Fitting a helical minibinder to the Spo0A C-terminal domain

A protein surface that mixes nonpolar side chains with charges of both signs poses a double problem: a binder has to cover the greasy part while giving the nearby charges either a partner or access to water. The site here is such a surface, on a Eubacteriales protein containing the C-terminal domain of the sporulation initiation factor Spo0A.

Target sequence: MDPIQECSDLHIVVERTLRRLRISGKLKGFRFLRYALTVTVKDPYRTDLITKVLYPEIAAEFSDKDTRVERAIRTAICACWDSYGRDELNKMAGYTLEKRPTNLEFIDLVAAYIRYILDR

Starting minibinder: QSLGDLTFDEFMRRMRRIRRRMLAAGESEAAFEKIDQKLYRQYMKERYEKRQAKKKKKKKKKKKKKKQ

The two are predicted to dock like this:
């Protein structure tokens, strides 16, 4: 499998990355993160106001509320942090994280990693 | 200038430029890969640290405004 193929392979890379981070597909936050990472990789200049724009956008896409989107993503990140997914996240960052990242920090970090490996 | 001051696109452009110069100078792809991985790790760490520093400054400003 070639992780560096075109934008059409972005969805595959995003899902593979979330599984590597030990985020279960059964968690509500899995599909929210899949969406968030996909749009952030495609539009890196949207990182400003990501929480003010991204949560409402996801909420609209999945017929949910932005507060529930935020909470579901936080739960998914906690699942990663409290599992072997933490070790994988440190590898993606290239350094050991001192504490569990916020939702914004997590999305930004993982999207940057995906962009880095896709550019290779 | 600090690596962490670059946007991700600026960082990637710099890495592509470094690769071009290294290959033109006769250096291998493996030599570039080693530098690329090192600078990626440094960039990501500096970027994180700068964002943490900005958070602390925002909290300090909010505290000052509350004193009014």
């Amino acid at each position: 499998m070639d992780p560096i193929q075109e934008c059409s392979d972005l969805h595959i890379v995003v899902e593979r990355t979330l599984r590597r981070l030990r985020i279960s597909g059964k968690l509500k936050g899995f599909r929210f993160l899949r969406y968030a990472l996909t749009v952030t990789v495609k539009d890196p200049y949207r990182t400003d106001l990501i929480t003010k724009v991204l949560y409402p956008e996801i909420a609209a896409e999945f017929s949910d509320k932005d507060t529930r989107v935020e909470r579901a993503i936080r739960t998914a990140i906690c699942a990663c942090w409290d599992s072997y997914g933490r070790d994988e996240l440190n590898k993606m960052a290239g350094y050991t994280l001192e504490k569990r990242p916020t939702n914004l920090e997590f999305i930004d970090l993982v999207a940057a990693y995906i962009r880095y490996i896709l550019d290779r | 200038q600090s690596l962490g001051d670059l946007t991700f696109d600026e960082f990637m452009r710099r890495m592509r430029r470094i690769r071009r110069r290294m290959l033109a100078a006769g250096e291998s792809e493996a030599a570039f890969e080693k530098i690329d991985q090192k600078l990626y790790r440094q960039y990501m760490k500096e970027r994180y640290e700068k964002r943490q520093a900005k958070k602390k400054k925002k909290k300090k400003k909010k505290k000052k405004k509350k004193k009014q």

All structures and outcomes here come from computation, and none from experiment. The binder has 68 residues, and every residue numbered above that belongs to the target. Its first helix lies against target R115, Y116 and D119, while its second runs from Y116 toward Y95, E105 and D108. Each candidate is made from and compared with the reference, the best design so far.

The first candidate is M44I, in helix 2, where methionine rests against target L109 and A112. The swap is predicted to impair binding severely. No reliable bound arrangement emerges, perhaps because isoleucine, which branches near the backbone, cannot match methionine's flexible reach.

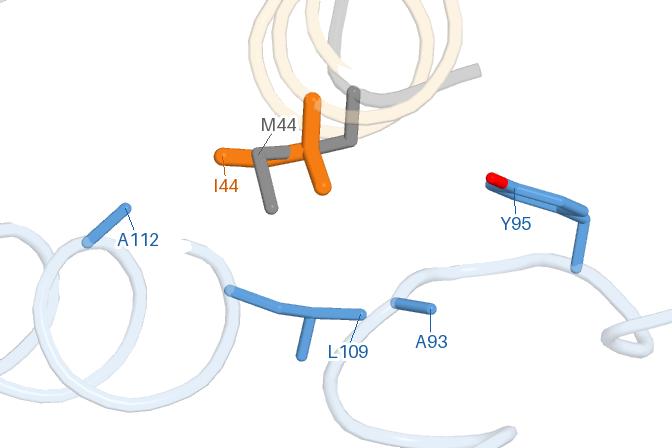
M44I near target L109 and A112, with the old side chain gray, the new one orange and target residues blue. Dashes in these pictures mark polar contacts in a single prediction; only those that persist from model to model count as bonds in the text.

In F8D+D36R+R51T, the original F8 lies against target A112, R115 and Y116, D36 hydrogen-bonds to Y116 and pairs with R120, and R51 pairs with D108. This candidate is expected to be a weaker binder. D8 forms a salt bridge with R115 and R36 bonds to the backbone of Y116 and D119, but T51 has no lasting contact. The lost packing and charge pairs may outweigh these gains.

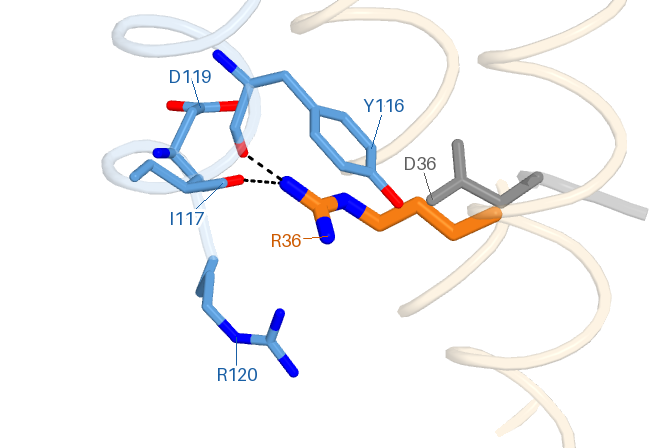
D36R beside target Y116, D119 and R120.

R47H replaces a helix 2 arginine that forms a salt bridge with target D108. It is predicted to be strongly deleterious, and the binder's placement becomes uncertain. Histidine, shorter and mostly uncharged, is probably a poor partner for the carboxylate.

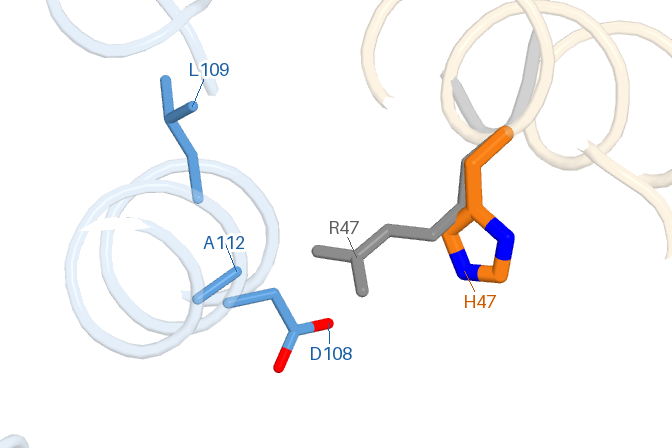
R47H with target D108, L109 and A112.

One turn along, R51V changes the other arginine paired with target D108. The variant is predicted to bind more weakly. Valine only grazes target E105, so the missing salt bridge is the likely cost.

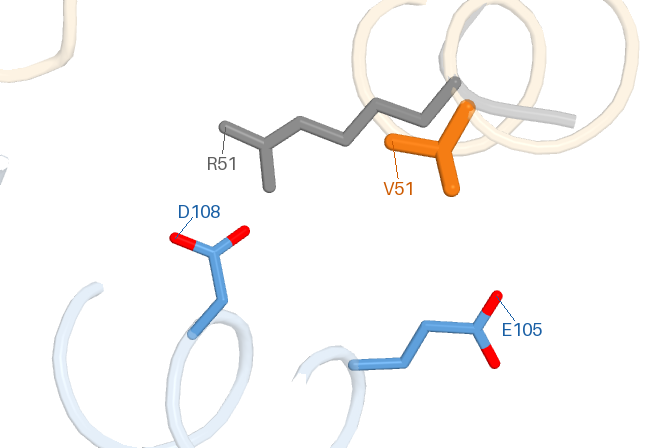
R51V near target E105 and D108.

F8W+Q37F+Q52E alters the phenylalanine on target A112, R115 and Y116, a glutamine skimming Y116, and another hydrogen-bonded to E105. Much weaker binding is predicted. W8 gains a hydrogen bond to D119 but leaves A112, F37 stays peripheral, and E52 puts a negative charge beside E105. That repulsion may contribute, though the swaps cannot be separated.

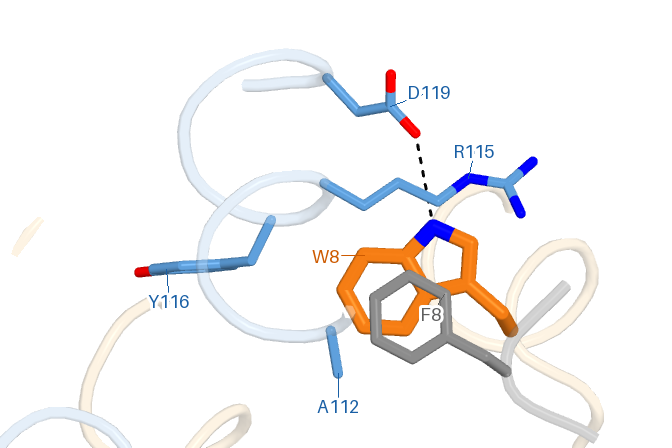
F8W among target A112, R115, Y116 and D119.

R16K+R41M+R51K exchanges three arginines: R16 pairs with target D119, R41 covers G94, and R51 pairs with D108. The combination is predicted to impair binding. M41 and K51 preserve their contacts, and binder Y48 adds target L97, but K16 hardly reaches D119. Lysine may be too short to sustain that bridge.

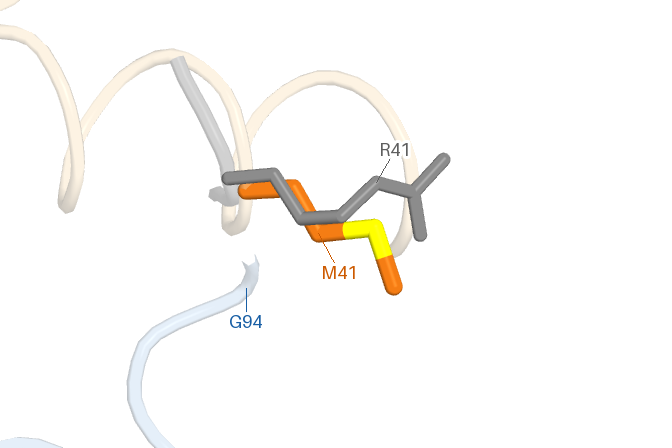
R41M over target G94.

R16K+D36Y+R41Y involves the bridge to target D119, the aspartate engaging Y116 and R120, and the arginine over G94. The result is expected to be a far weaker binder. It has no dependable modelled complex, possibly because charge pairs suffer while bulky rings need room.

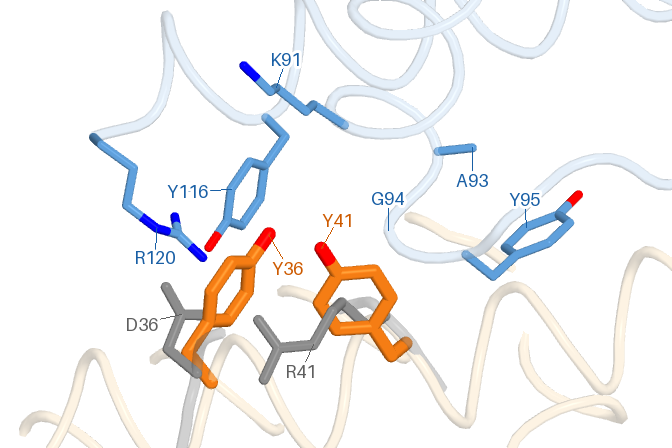
R41Y and D36Y overlaid on the reference pose, near target G94, Y116 and R120.

R47W returns to an arginine partner of target D108. Predicted binding is greatly impaired, with no settled docking geometry. Since histidine and tryptophan both fare badly, this position probably depends on a long, positively charged side chain.

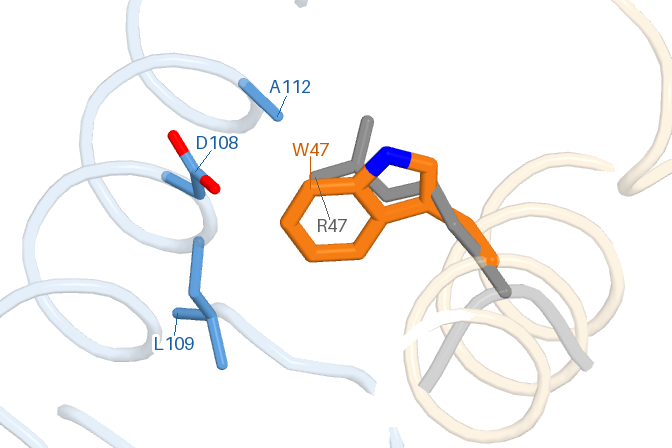
R47W beside target D108, L109 and A112.

Y48S swaps the helix 2 tyrosine that leans on target Y95. The change is predicted to be roughly neutral, and the reference stays. Serine still touches Y95 and adds a hydrogen bond to it, which may compensate for the missing ring.

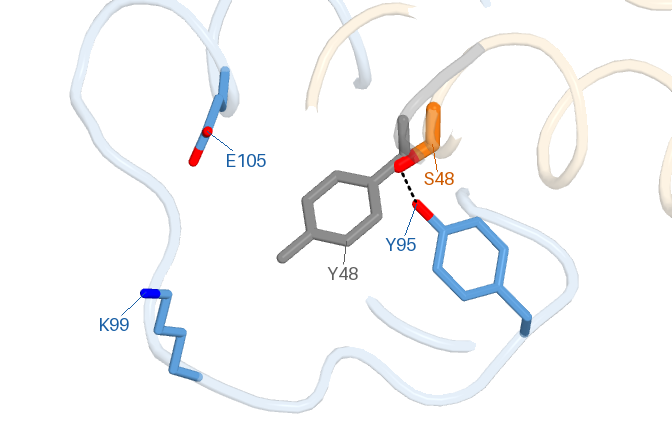
Y48S with target Y95, K99 and E105.

In D9E+D36L+Y40F, the original D9 pairs with target R115, D36 engages Y116 and R120, and Y40 contacts Y116 while hydrogen-bonding to the M92 backbone. Together the swaps are predicted to be highly deleterious. The binder cannot be placed reliably, and removing both the Y40 hydroxyl and the D36 carboxylate is one plausible cause.

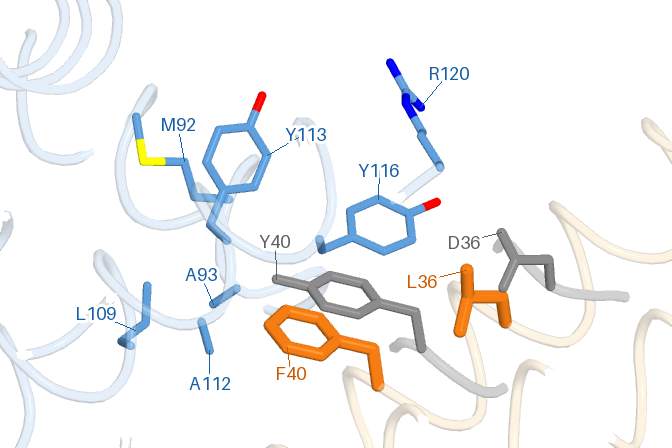
Y40F and D36L near target M92, Y116 and R120.

Y40M changes only the tyrosine that links target M92 and Y116. This variant is predicted to bind far more weakly, again without a well-defined complex. Methionine has neither ring nor hydroxyl, suggesting that at least one of them matters.

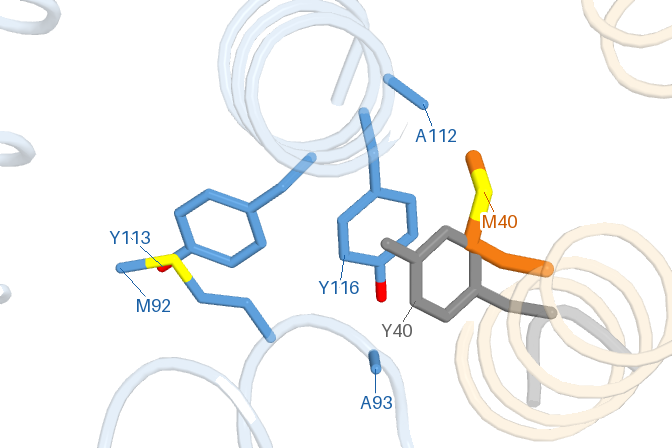
Y40M among target M92, Y113 and Y116.

R41L replaces the arginine lying across the target loop at G94. It is predicted to impair binding sharply, and no trustworthy pose results. The contacts do not explain so large an effect, although methionine's earlier retention of G94 hints that a long, unbranched chain fits here.

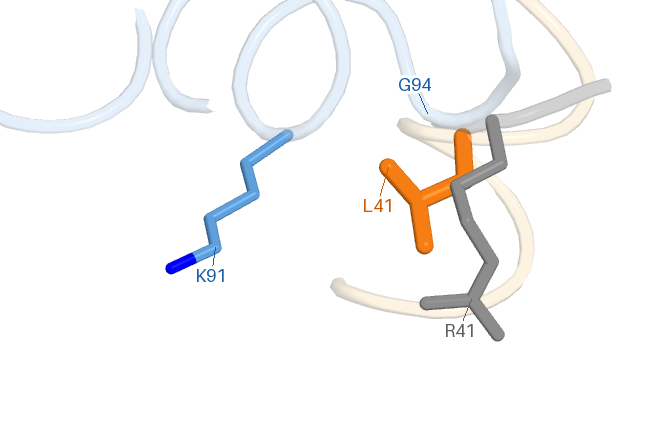
R41L near target K91 and G94.

M12L changes a helix 1 methionine nestled against target Y116 and D119. The swap is predicted to improve binding, and this candidate becomes the reference. Leucine keeps both contacts, while binder D36 now also presses against R120. A less flexible side chain that favors helices may fill the same space at lower entropic cost.

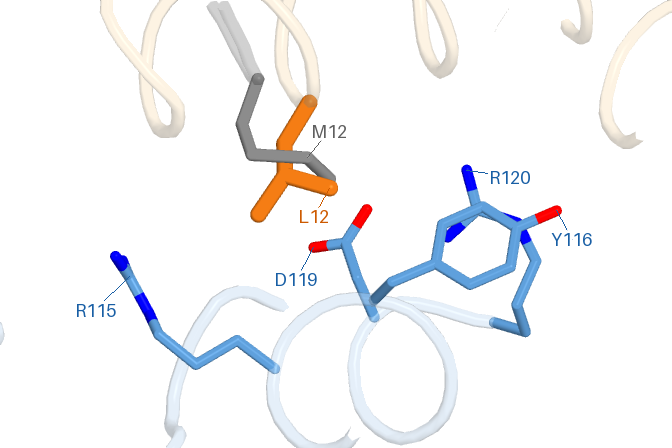
M12L with target Y116, D119 and R120.

With L12 in place, Q37L replaces the glutamine at the fringe of target Y116. The predicted effect is about neutral, so the swap is not kept. Binder Y40 gains contact with target Y113, but leucine itself remains marginal, which may be why little changes.

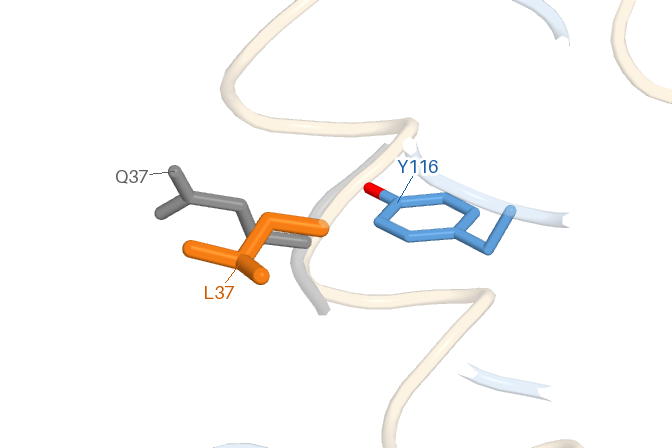
Q37L beside target Y116.

F8L+D36R+Q37L alters the ring on target A112, R115 and Y116, the aspartate engaging Y116 and R120, and that same fringe glutamine. The set is predicted to be beneficial, and all three swaps join M12L in the reference. L8 retains A112 and R115, while R36 lies along Y116 and hydrogen-bonds to the backbone of Y116 and D119. L37 still only brushes Y116, and binder L12 and Y40 pick up R115 and Y113, respectively.

Those backbone bonds may offset placing R36 near the positive target R120. Yet they also appeared in F8D+D36R+R51T, where predicted binding fell, so context seems to matter. Q37L alone was about neutral, which points toward F8L, D36R or the combination without isolating any.

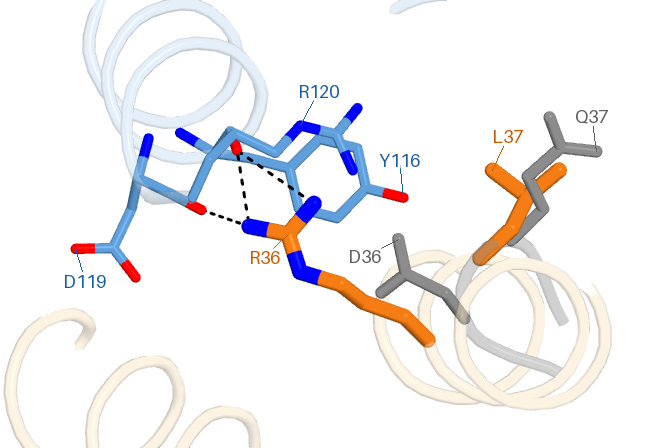
D36R and Q37L with target Y116, D119 and R120.

L12N+L37F+Y40P changes the leucine now against target R115 and D119, the leucine near Y116, and the tyrosine contacting M92, Y113 and Y116. A much weaker binder is expected, and its position on the target is unresolved. Proline probably disturbs helix 2 as well as removing the tyrosine, while asparagine gives up nonpolar surface.

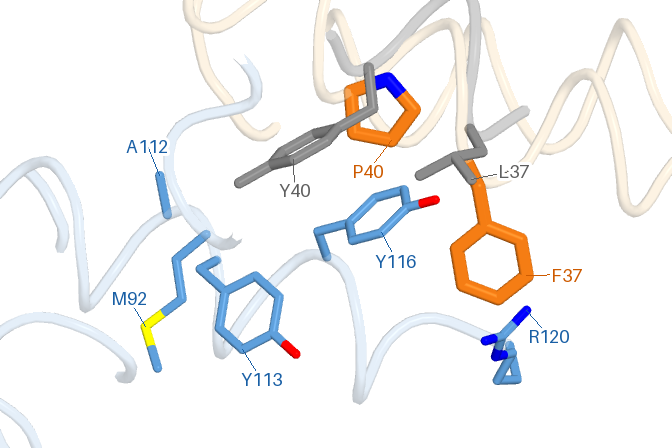
L37F and Y40P superimposed on the reference pose, near target M92, Y113 and Y116.

R16Y+L37I+R51F replaces arginines paired with target D119 and D108, along with the peripheral leucine near Y116. It is predicted to be severely deleterious. No convincing complex forms in the model, plausibly because neutral rings cannot replace either salt bridge.

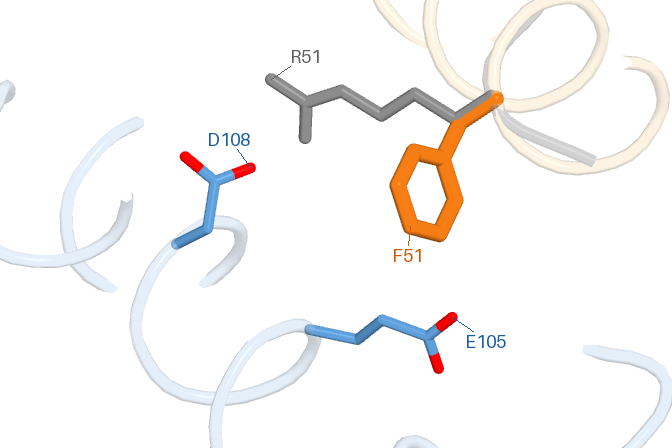
R51F laid onto the reference pose, beside target E105 and D108.

The best design overall is F8L+M12L+D36R+Q37L, which has a confidently modelled interface and is predicted to bind much more tightly than the start.

Final sequence: QSLGDLTLDEFLRRMRRIRRRMLAAGESEAAFEKIRLKLYRQYMKERYEKRQAKKKKKKKKKKKKKKQ

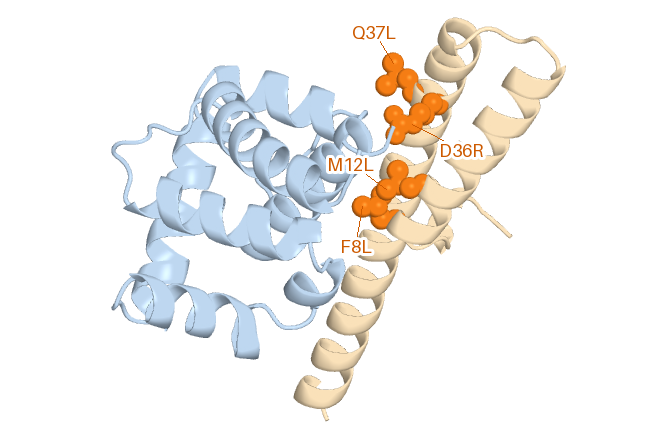
The final complex, with the target pale blue, the binder pale orange and side chains that differ from the start as orange spheres.

Against this target, the predictions favor a closely fitted center on helix 2: tyrosine at binder position 40 to meet target M92, Y113 and Y116, methionine at 44 over A112, and a long chain such as arginine at 41 across G94. On helix 1 they favor leucine at 12. Leucine at 8 and a backbone-bonding arginine at 36 are favored as part of a combination, while 37 tolerates leucine and 48 tolerates serine.

Around that center, the predictions favor complementary charges, most clearly arginines at binder positions 47 and 51 for target D108. The best design also keeps binder R16 with D119, D9 with R115 and K55 with E105. The changes to avoid are branched replacements at 41 and 44, loss of the tyrosine at 40, and removal of either arginine facing D108. On less direct evidence from combined swaps, the predictions also discourage replacing R16 or placing an acid beside target E105.